# Design notebook: a three-helix minibinder for Csm2

Target: CRISPR system Cms protein Csm2, from Pseudomonadota: MRFTAPLDPQLFSEIAKRVAQEINESKKSANRPSQLRRFYDEIVLWEDKVRAAPDRFEEYRPFLLMMNAKAAYAQGRDVVSGEFVCLVQHTLAQVQDEKSLHLCKLFWESFMGFYKLERPKD

Starting binder: MEKAEKKAEKYIKEAADLFVKYYKKKLGGSLSDEEFKELKSDIKNFFINMWRSSKKPDPDFFWKKSPKFVDKQIKKLRKKKQ

Nothing here is measured: the structures are computed, and each change in binding reflects how favorably a structure prediction model rates that variant's interface.

## The loop before helix 3, and the start of helix 3

Step 1. The edit is D58E, in the loop that leads into the binder's helix 3. Asp58 forms a salt bridge with the target's Lys70 and also sits near Glu42, which carries the same charge as it does.

Computed binding stays level, and the template is unchanged. Glu58 keeps both the salt bridge to Lys70 and the unfavorable neighbor Glu42. The likely reason is that the charge is the same and only the length differs. The nearby backbone hydrogen bond from binder Lys56 to Lys70 disappears, without visible cost.

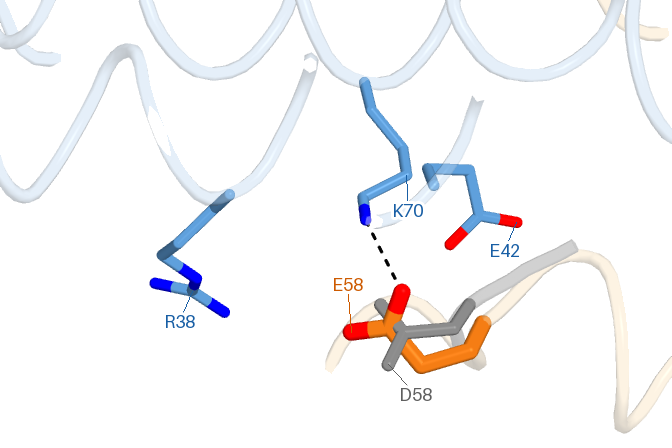
Close-up of D58E, with the old side chain gray, the new one orange, and the target's Arg38, Glu42 and Lys70 blue. These views use one predicted model apiece and draw its polar contacts as dashes; only those that persist from model to model count as bonds in the text.

Step 2. Three edits come together: F19L in helix 1, and P59I and D60A at the start of helix 3. Phe19 lies against the target's Pro62 and Phe63. Pro59 touches Glu42, Trp46, Phe63 and Met66. Asp60 rests on Leu45 and forms a salt bridge with Lys49.

The trio leaves computed binding about where it was, so the template stays. Leu19 keeps both of Phe19's contacts. Ile59 gives up Glu42 but reaches Met67 and Lys70, while Ala60 has no steady contact at all. The lost salt bridge may be offset by gains elsewhere, such as a new hydrogen bond from binder Lys7 to Gln75, but the bundle cannot show which edit does what.

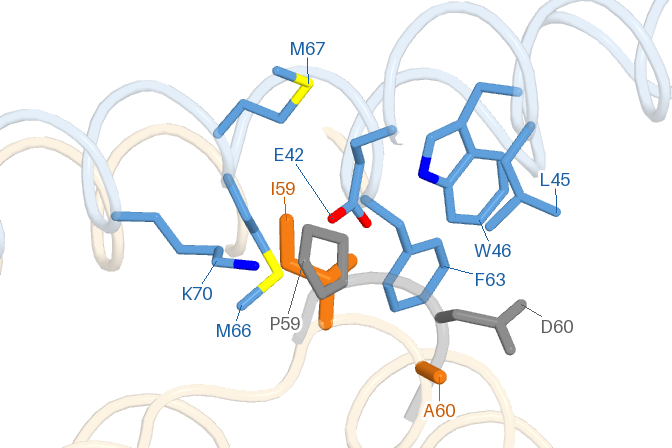
Close-up of P59I and D60A, with the target's Glu42, Leu45, Trp46, Phe63, Met66, Met67 and Lys70.

Step 3. The edit is K56M, in the same loop. Lys56 leans on the target's Tyr73, and its backbone hydrogen-bonds to Lys70.

No real change in binding is predicted, and the template carries on as before. Met56 touches Tyr73 and Lys70, and the backbone of the neighboring Pro57 now makes a hydrogen bond to Lys70. A flexible, mostly greasy chain probably covers Tyr73 about as well as lysine's long carbon chain does.

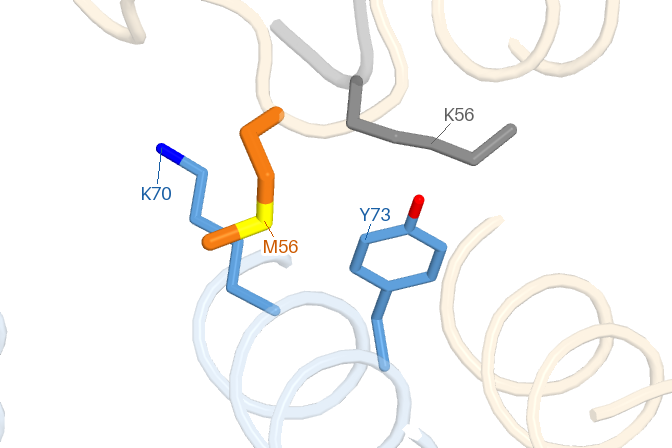
Close-up of K56M, with the target's Lys70 and Tyr73.

Step 4. The edits are F47L in helix 2, and P59Q and F62Y in helix 3. Phe47 and Phe62 both press on the target's Phe63 and Met66. Pro59 has the contacts described in step 2.

This set is predicted to destabilize the complex, and it is set aside. Leu47 keeps Met66 but loses Phe63. Gln59 holds Glu42 and Trp46 and gains Leu45, but it leaves Phe63 and Met66. Tyr62 keeps both of its contacts. The salt bridge from binder Asp58 to Lys70 is also gone. A plausible reading is that the greasy surface of Phe63 and Met66 is less well covered, though no single edit can be blamed.

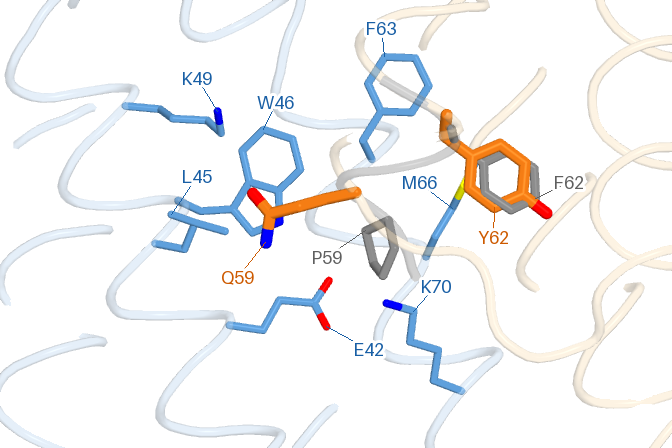
Close-up of P59Q and F62Y, with the target's Glu42, Leu45, Trp46, Lys49, Phe63, Met66 and Lys70.

## Helix 1, along Pro62 and Phe63

Step 5. The edit is F19Y, alone. Phe19 lies in the middle of helix 1, against the target's Pro62 and Phe63.

Computed binding goes up, and Tyr19 joins the template. The new side chain touches the same two residues, so the contacts do not explain the gain. Tyrosine keeps the aromatic ring and adds a hydroxyl, so that added polarity may be what helps.

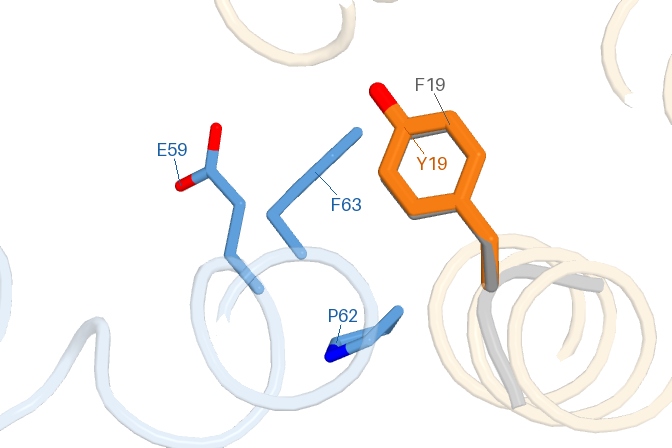
Close-up of F19Y, with the target's Glu59, Pro62 and Phe63.

Step 6. The edit is A15S, one helical turn before Tyr19. Ala15 is a small contact against the target's Pro62 and Met66.

The prediction barely moves, and alanine stays in the template. Ser15 keeps both contacts and adds a hydrogen bond from its side chain to the backbone of Pro62. That bond may only repay the cost of placing a polar group beside greasy neighbors.

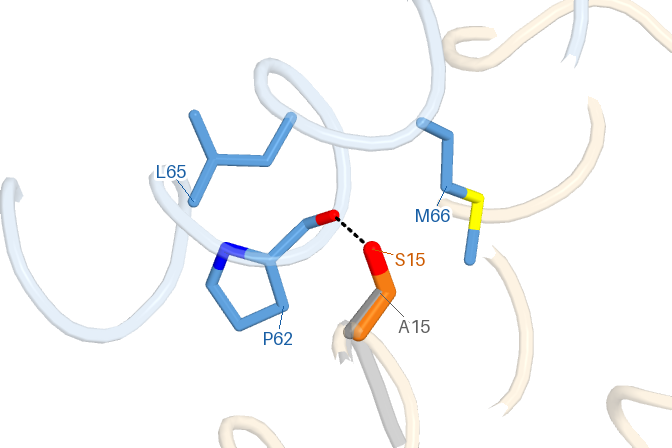
Close-up of A15S, with the target's Pro62, Leu65 and Met66.

Step 7. Three edits are made at once: A15E in helix 1, F47V in helix 2 and D60F in helix 3. Ala15 sits on the target's Pro62 and Met66, Phe47 covers Phe63 and Met66, and Asp60 pairs with Lys49 while resting on Leu45.

Computed binding falls sharply, and the template is kept. The model no longer places the binder with any confidence, so there are no new contacts to trust. The bundle puts a charge beside Pro62 and Met66, shrinks an aromatic side chain and removes the partner of Lys49. Any of these could contribute, and the step does not separate them.

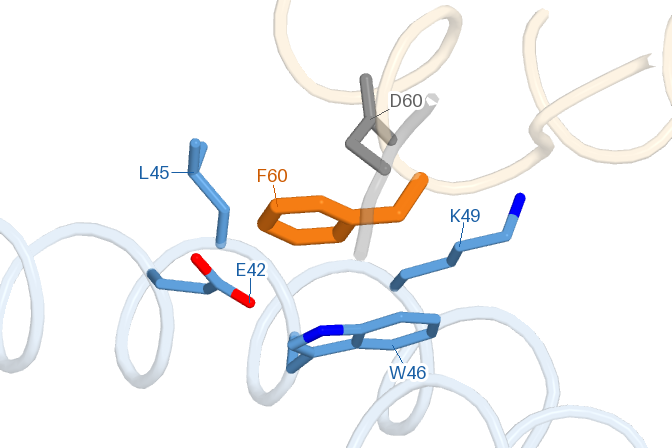
Close-up of D60F, with the target's Glu42, Leu45, Trp46 and Lys49.

Step 8. The edits are A4S and L18W in helix 1, and S66A in helix 3. Ala4 makes only marginal contact with the target's Ala72 and Gly76. Leu18 rests on Pro62, and Ser66 on Phe63.

Together they are predicted to be neutral, and none is carried forward. Trp18 spreads from Pro62 to Arg61 and Leu65, while Ser4 and Ala66 keep the contacts of the residues they replace. Meanwhile binder Ala15 loses Met66 and binder Lys56 loses Tyr73. The larger surface of tryptophan may be balanced by those losses.

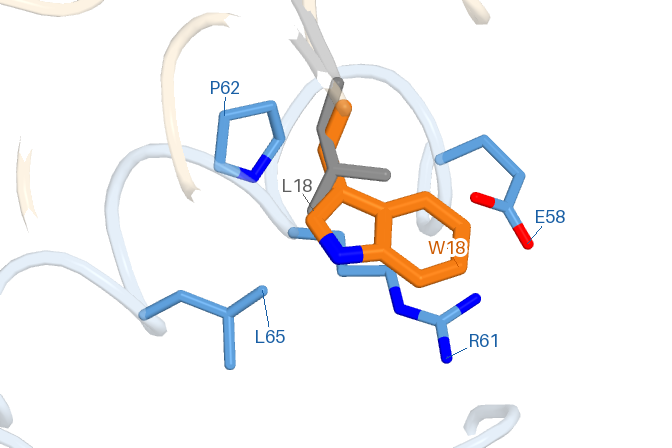
Close-up of L18W, with the target's Glu58, Arg61, Pro62 and Leu65.

Step 9. The edit is K25R, near the end of helix 1. Lys25 has no steady contact with the target.

Computed binding is essentially the same, and lysine remains. Arg25 only grazes Glu58. Its positive charge suits that glutamate, but so fleeting a contact would be expected to add little.

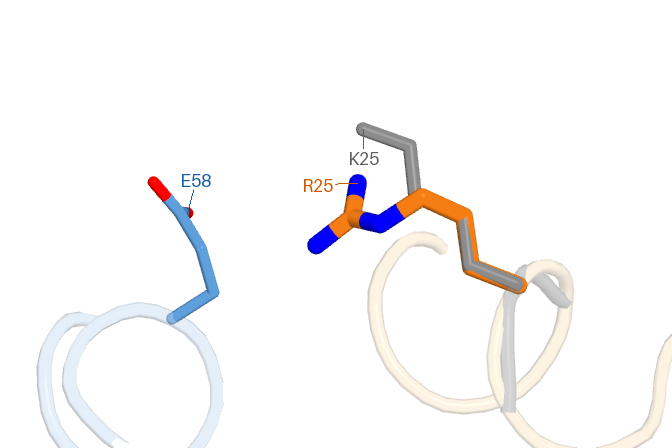
Close-up of K25R, with the target's Glu58.

## Helix 3 against Glu42 and Trp46, with helix 2 beside it

Step 10. The edits are E2T near the start of the chain, K55P in the loop before helix 3, and P59T at the start of helix 3. Glu2 and Lys55 have no steady contact with the target. Pro59 touches Glu42, Trp46, Phe63 and Met66.

The set is predicted to stabilize the complex, and all three edits enter the template. Thr59 keeps every contact of Pro59 and adds hydrogen bonds to Glu42 and Trp46. Thr2 and Pro55 still touch nothing steadily. The new bonds make Thr59 the likeliest source of the gain, but the other two edits were never tested apart from it.

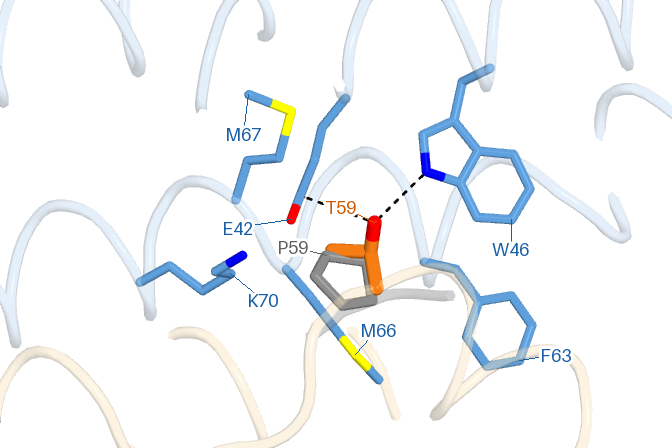
Close-up of P59T, with the target's Glu42, Trp46, Phe63, Met66, Met67 and Lys70.

Step 11. The edit is W51F, in helix 2. Trp51 covers the target's Ala69, Lys70 and Tyr73.

Computed binding goes down, and tryptophan is retained. Phe51 has no steady contact with the target. The disturbance reaches helix 3, where binder Asp60 loses both Leu45 and its salt bridge to Lys49. Phenylalanine is probably too small to fill the space tryptophan occupies.

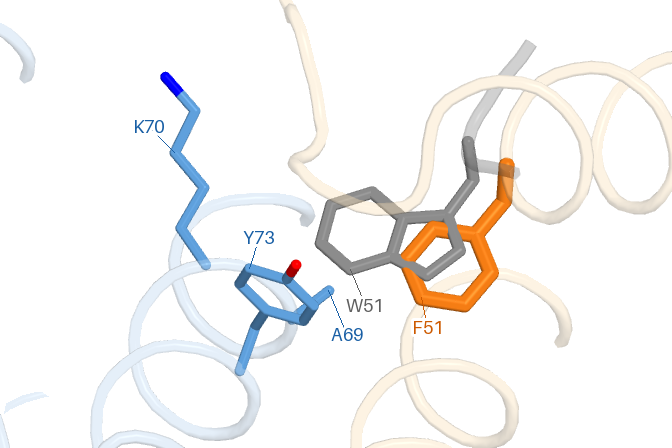
Close-up of W51F, with the target's Ala69, Lys70 and Tyr73.

Step 12. The edit is W63Y, in helix 3. Trp63 lies across the target's Trp46, Lys49, Tyr60 and Phe63.

The two versions are predicted to bind about equally, so the template keeps Trp63. Tyr63 lets go of Lys49 but holds the three aromatic residues, touches Glu59, and hydrogen-bonds to Arg56 and Glu59. A smaller ring with new polar bonds seems a fair exchange for a larger one.

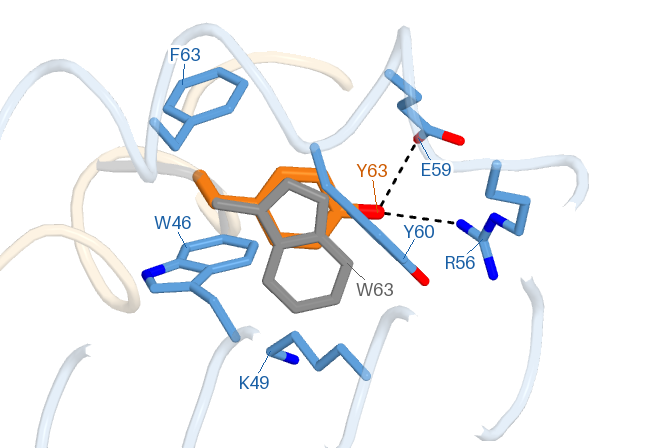
Close-up of W63Y, with the target's Trp46, Lys49, Arg56, Glu59, Tyr60 and Phe63.

Step 13. The edits are Y11N in helix 1, and W63V and S66L in helix 3. Tyr11 touches the target's Asn68, Ala69 and Ala72. Trp63 has the contacts given in step 12, and Ser66 rests on Phe63.

This combination is predicted to destabilize the complex, and it is dropped. Asn11 loses Ala72, Val63 loses Lys49, and Leu66 still meets Phe63. Two aromatic side chains have become smaller ones, which probably leaves less surface covered, but their shares of the loss cannot be told apart.

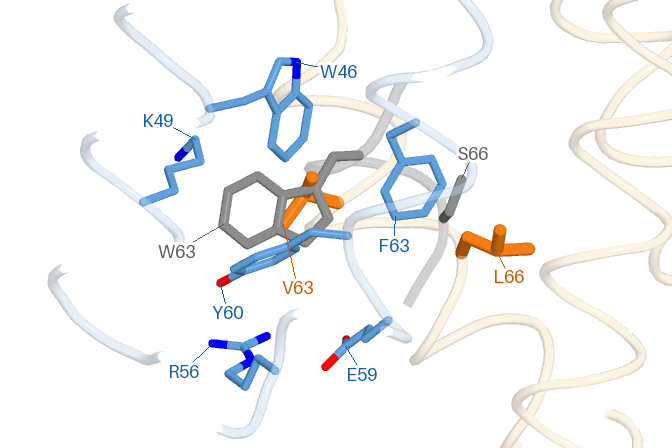
Close-up of W63V and S66L, with the target's Trp46, Lys49, Arg56, Glu59, Tyr60 and Phe63.

Step 14. The edit is D60E, in helix 3. Asp60 forms a salt bridge with the target's Lys49 and rests on Leu45.

Computed binding holds steady, and aspartate stays. Glu60 keeps the salt bridge and the Leu45 contact, and lies along Lys49 as well. As in step 1, the same charge on a slightly longer chain appears to do the same job.

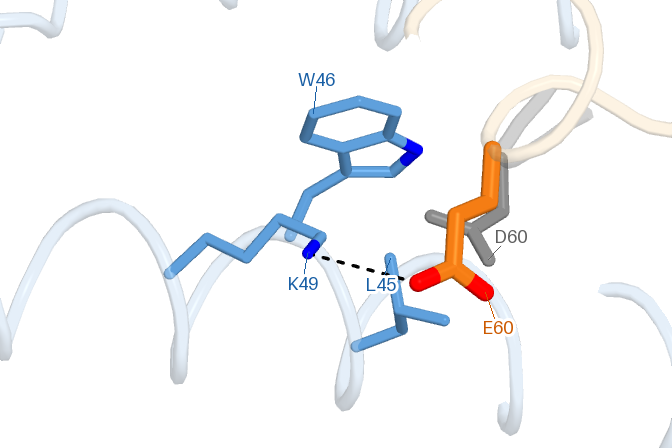
Close-up of D60E, with the target's Leu45, Trp46 and Lys49.

Step 15. The edits are K56L in the loop, and F62M and S66V in helix 3. In the template Lys56 leans on the target's Tyr73, Phe62 covers Phe63 and Met66, and Ser66 sits on Phe63.

A large drop in computed binding follows, and the template is untouched. The whole binder shifts on the target. Leu56 now meets Tyr73, Ala74, Arg77 and Val79, while Met62 and Val66 have no steady contact. Thr59 loses its hydrogen bonds to Glu42 and Trp46. Without an aromatic ring at 62, helix 3 may be held less firmly, though the three edits remain entangled.

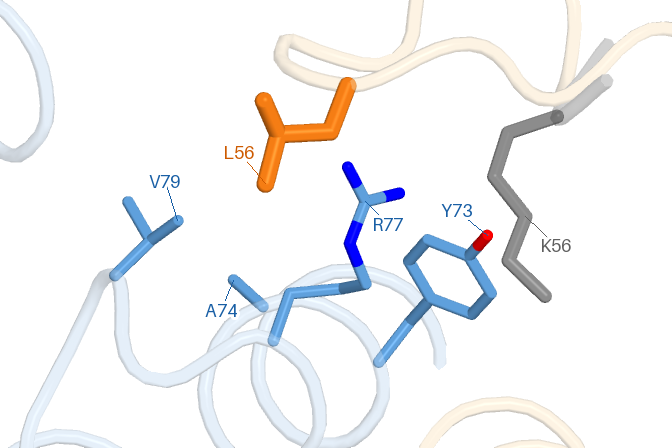
Close-up of K56L, with the old binder laid onto the new pose and the target's Tyr73, Ala74, Arg77 and Val79.

Step 16. The edit is A4V, near the start of helix 1. Ala4 makes slight contact with the target's Ala72 and Gly76.

The edit is predicted to weaken binding, and alanine is kept. Val4 presses on Gln75 and Gly76, yet Thr59 loses its hydrogen bond to Trp46 and Asp60 loses Leu45. The extra bulk may push helix 1 slightly out of place.

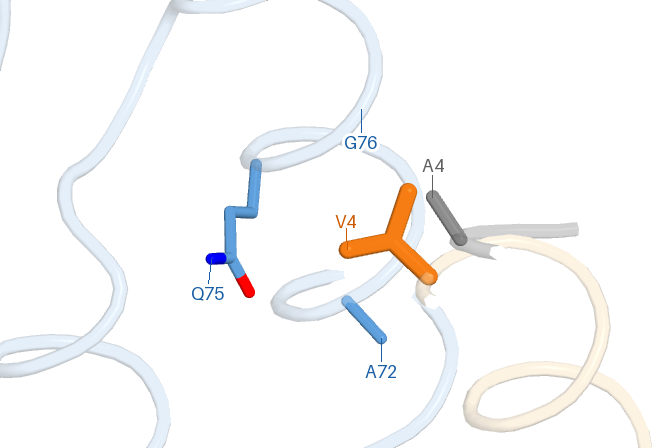
Close-up of A4V, with the target's Ala72, Gln75 and Gly76.

The best design overall is the template from step 10, which carries F19Y, E2T, K55P and P59T and is predicted to bind better than the start: MTKAEKKAEKYIKEAADLYVKYYKKKLGGSLSDEEFKELKSDIKNFFINMWRSSPKPDTDFFWKKSPKFVDKQIKKLRKKKQ

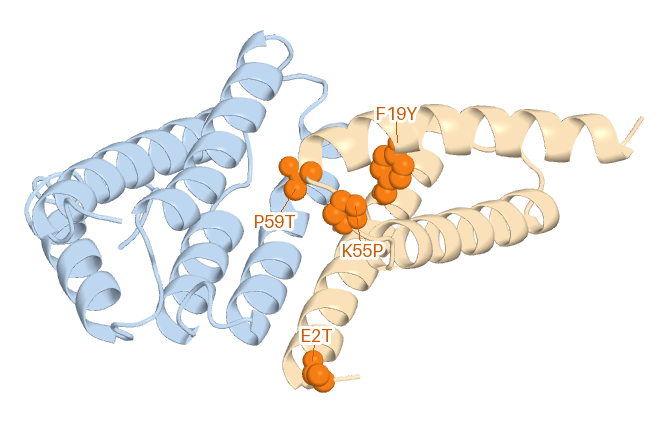
The whole final complex, with the target pale blue, the binder pale orange, and the side chains that differ from the start shown as orange spheres.

## What this target wants from a binder

The predictions favor a broad, greasy and largely aromatic face set against the target's Pro62, Phe63 and Met66, with polar contacts around its edge.

Trp51 has the clearest case: phenylalanine alone in its place lowers computed binding. Position 63 accepts tryptophan or tyrosine, while valine appears only in a set that does worse. Phe47 and Phe62 are best kept, since every set that changes them loses ground, though neither was tested alone. At position 19 tyrosine is favored over phenylalanine.

At position 59, threonine is the best choice seen, probably for its hydrogen bonds to Glu42 and Trp46, though it arrived with two other edits. A negative charge suits position 58, facing Lys70, and position 60, facing Lys49, and either acid serves. The charge at 60 may not be essential, since alanine there was part of a neutral set.

Where helix 1 runs close to the target, small residues are favored. Position 15 takes alanine or serine, and position 4 does worse with valine. Best avoided are bulk at position 4 and, more tentatively, a charge at position 15 or the loss of aromatic rings facing Phe63 and Met66.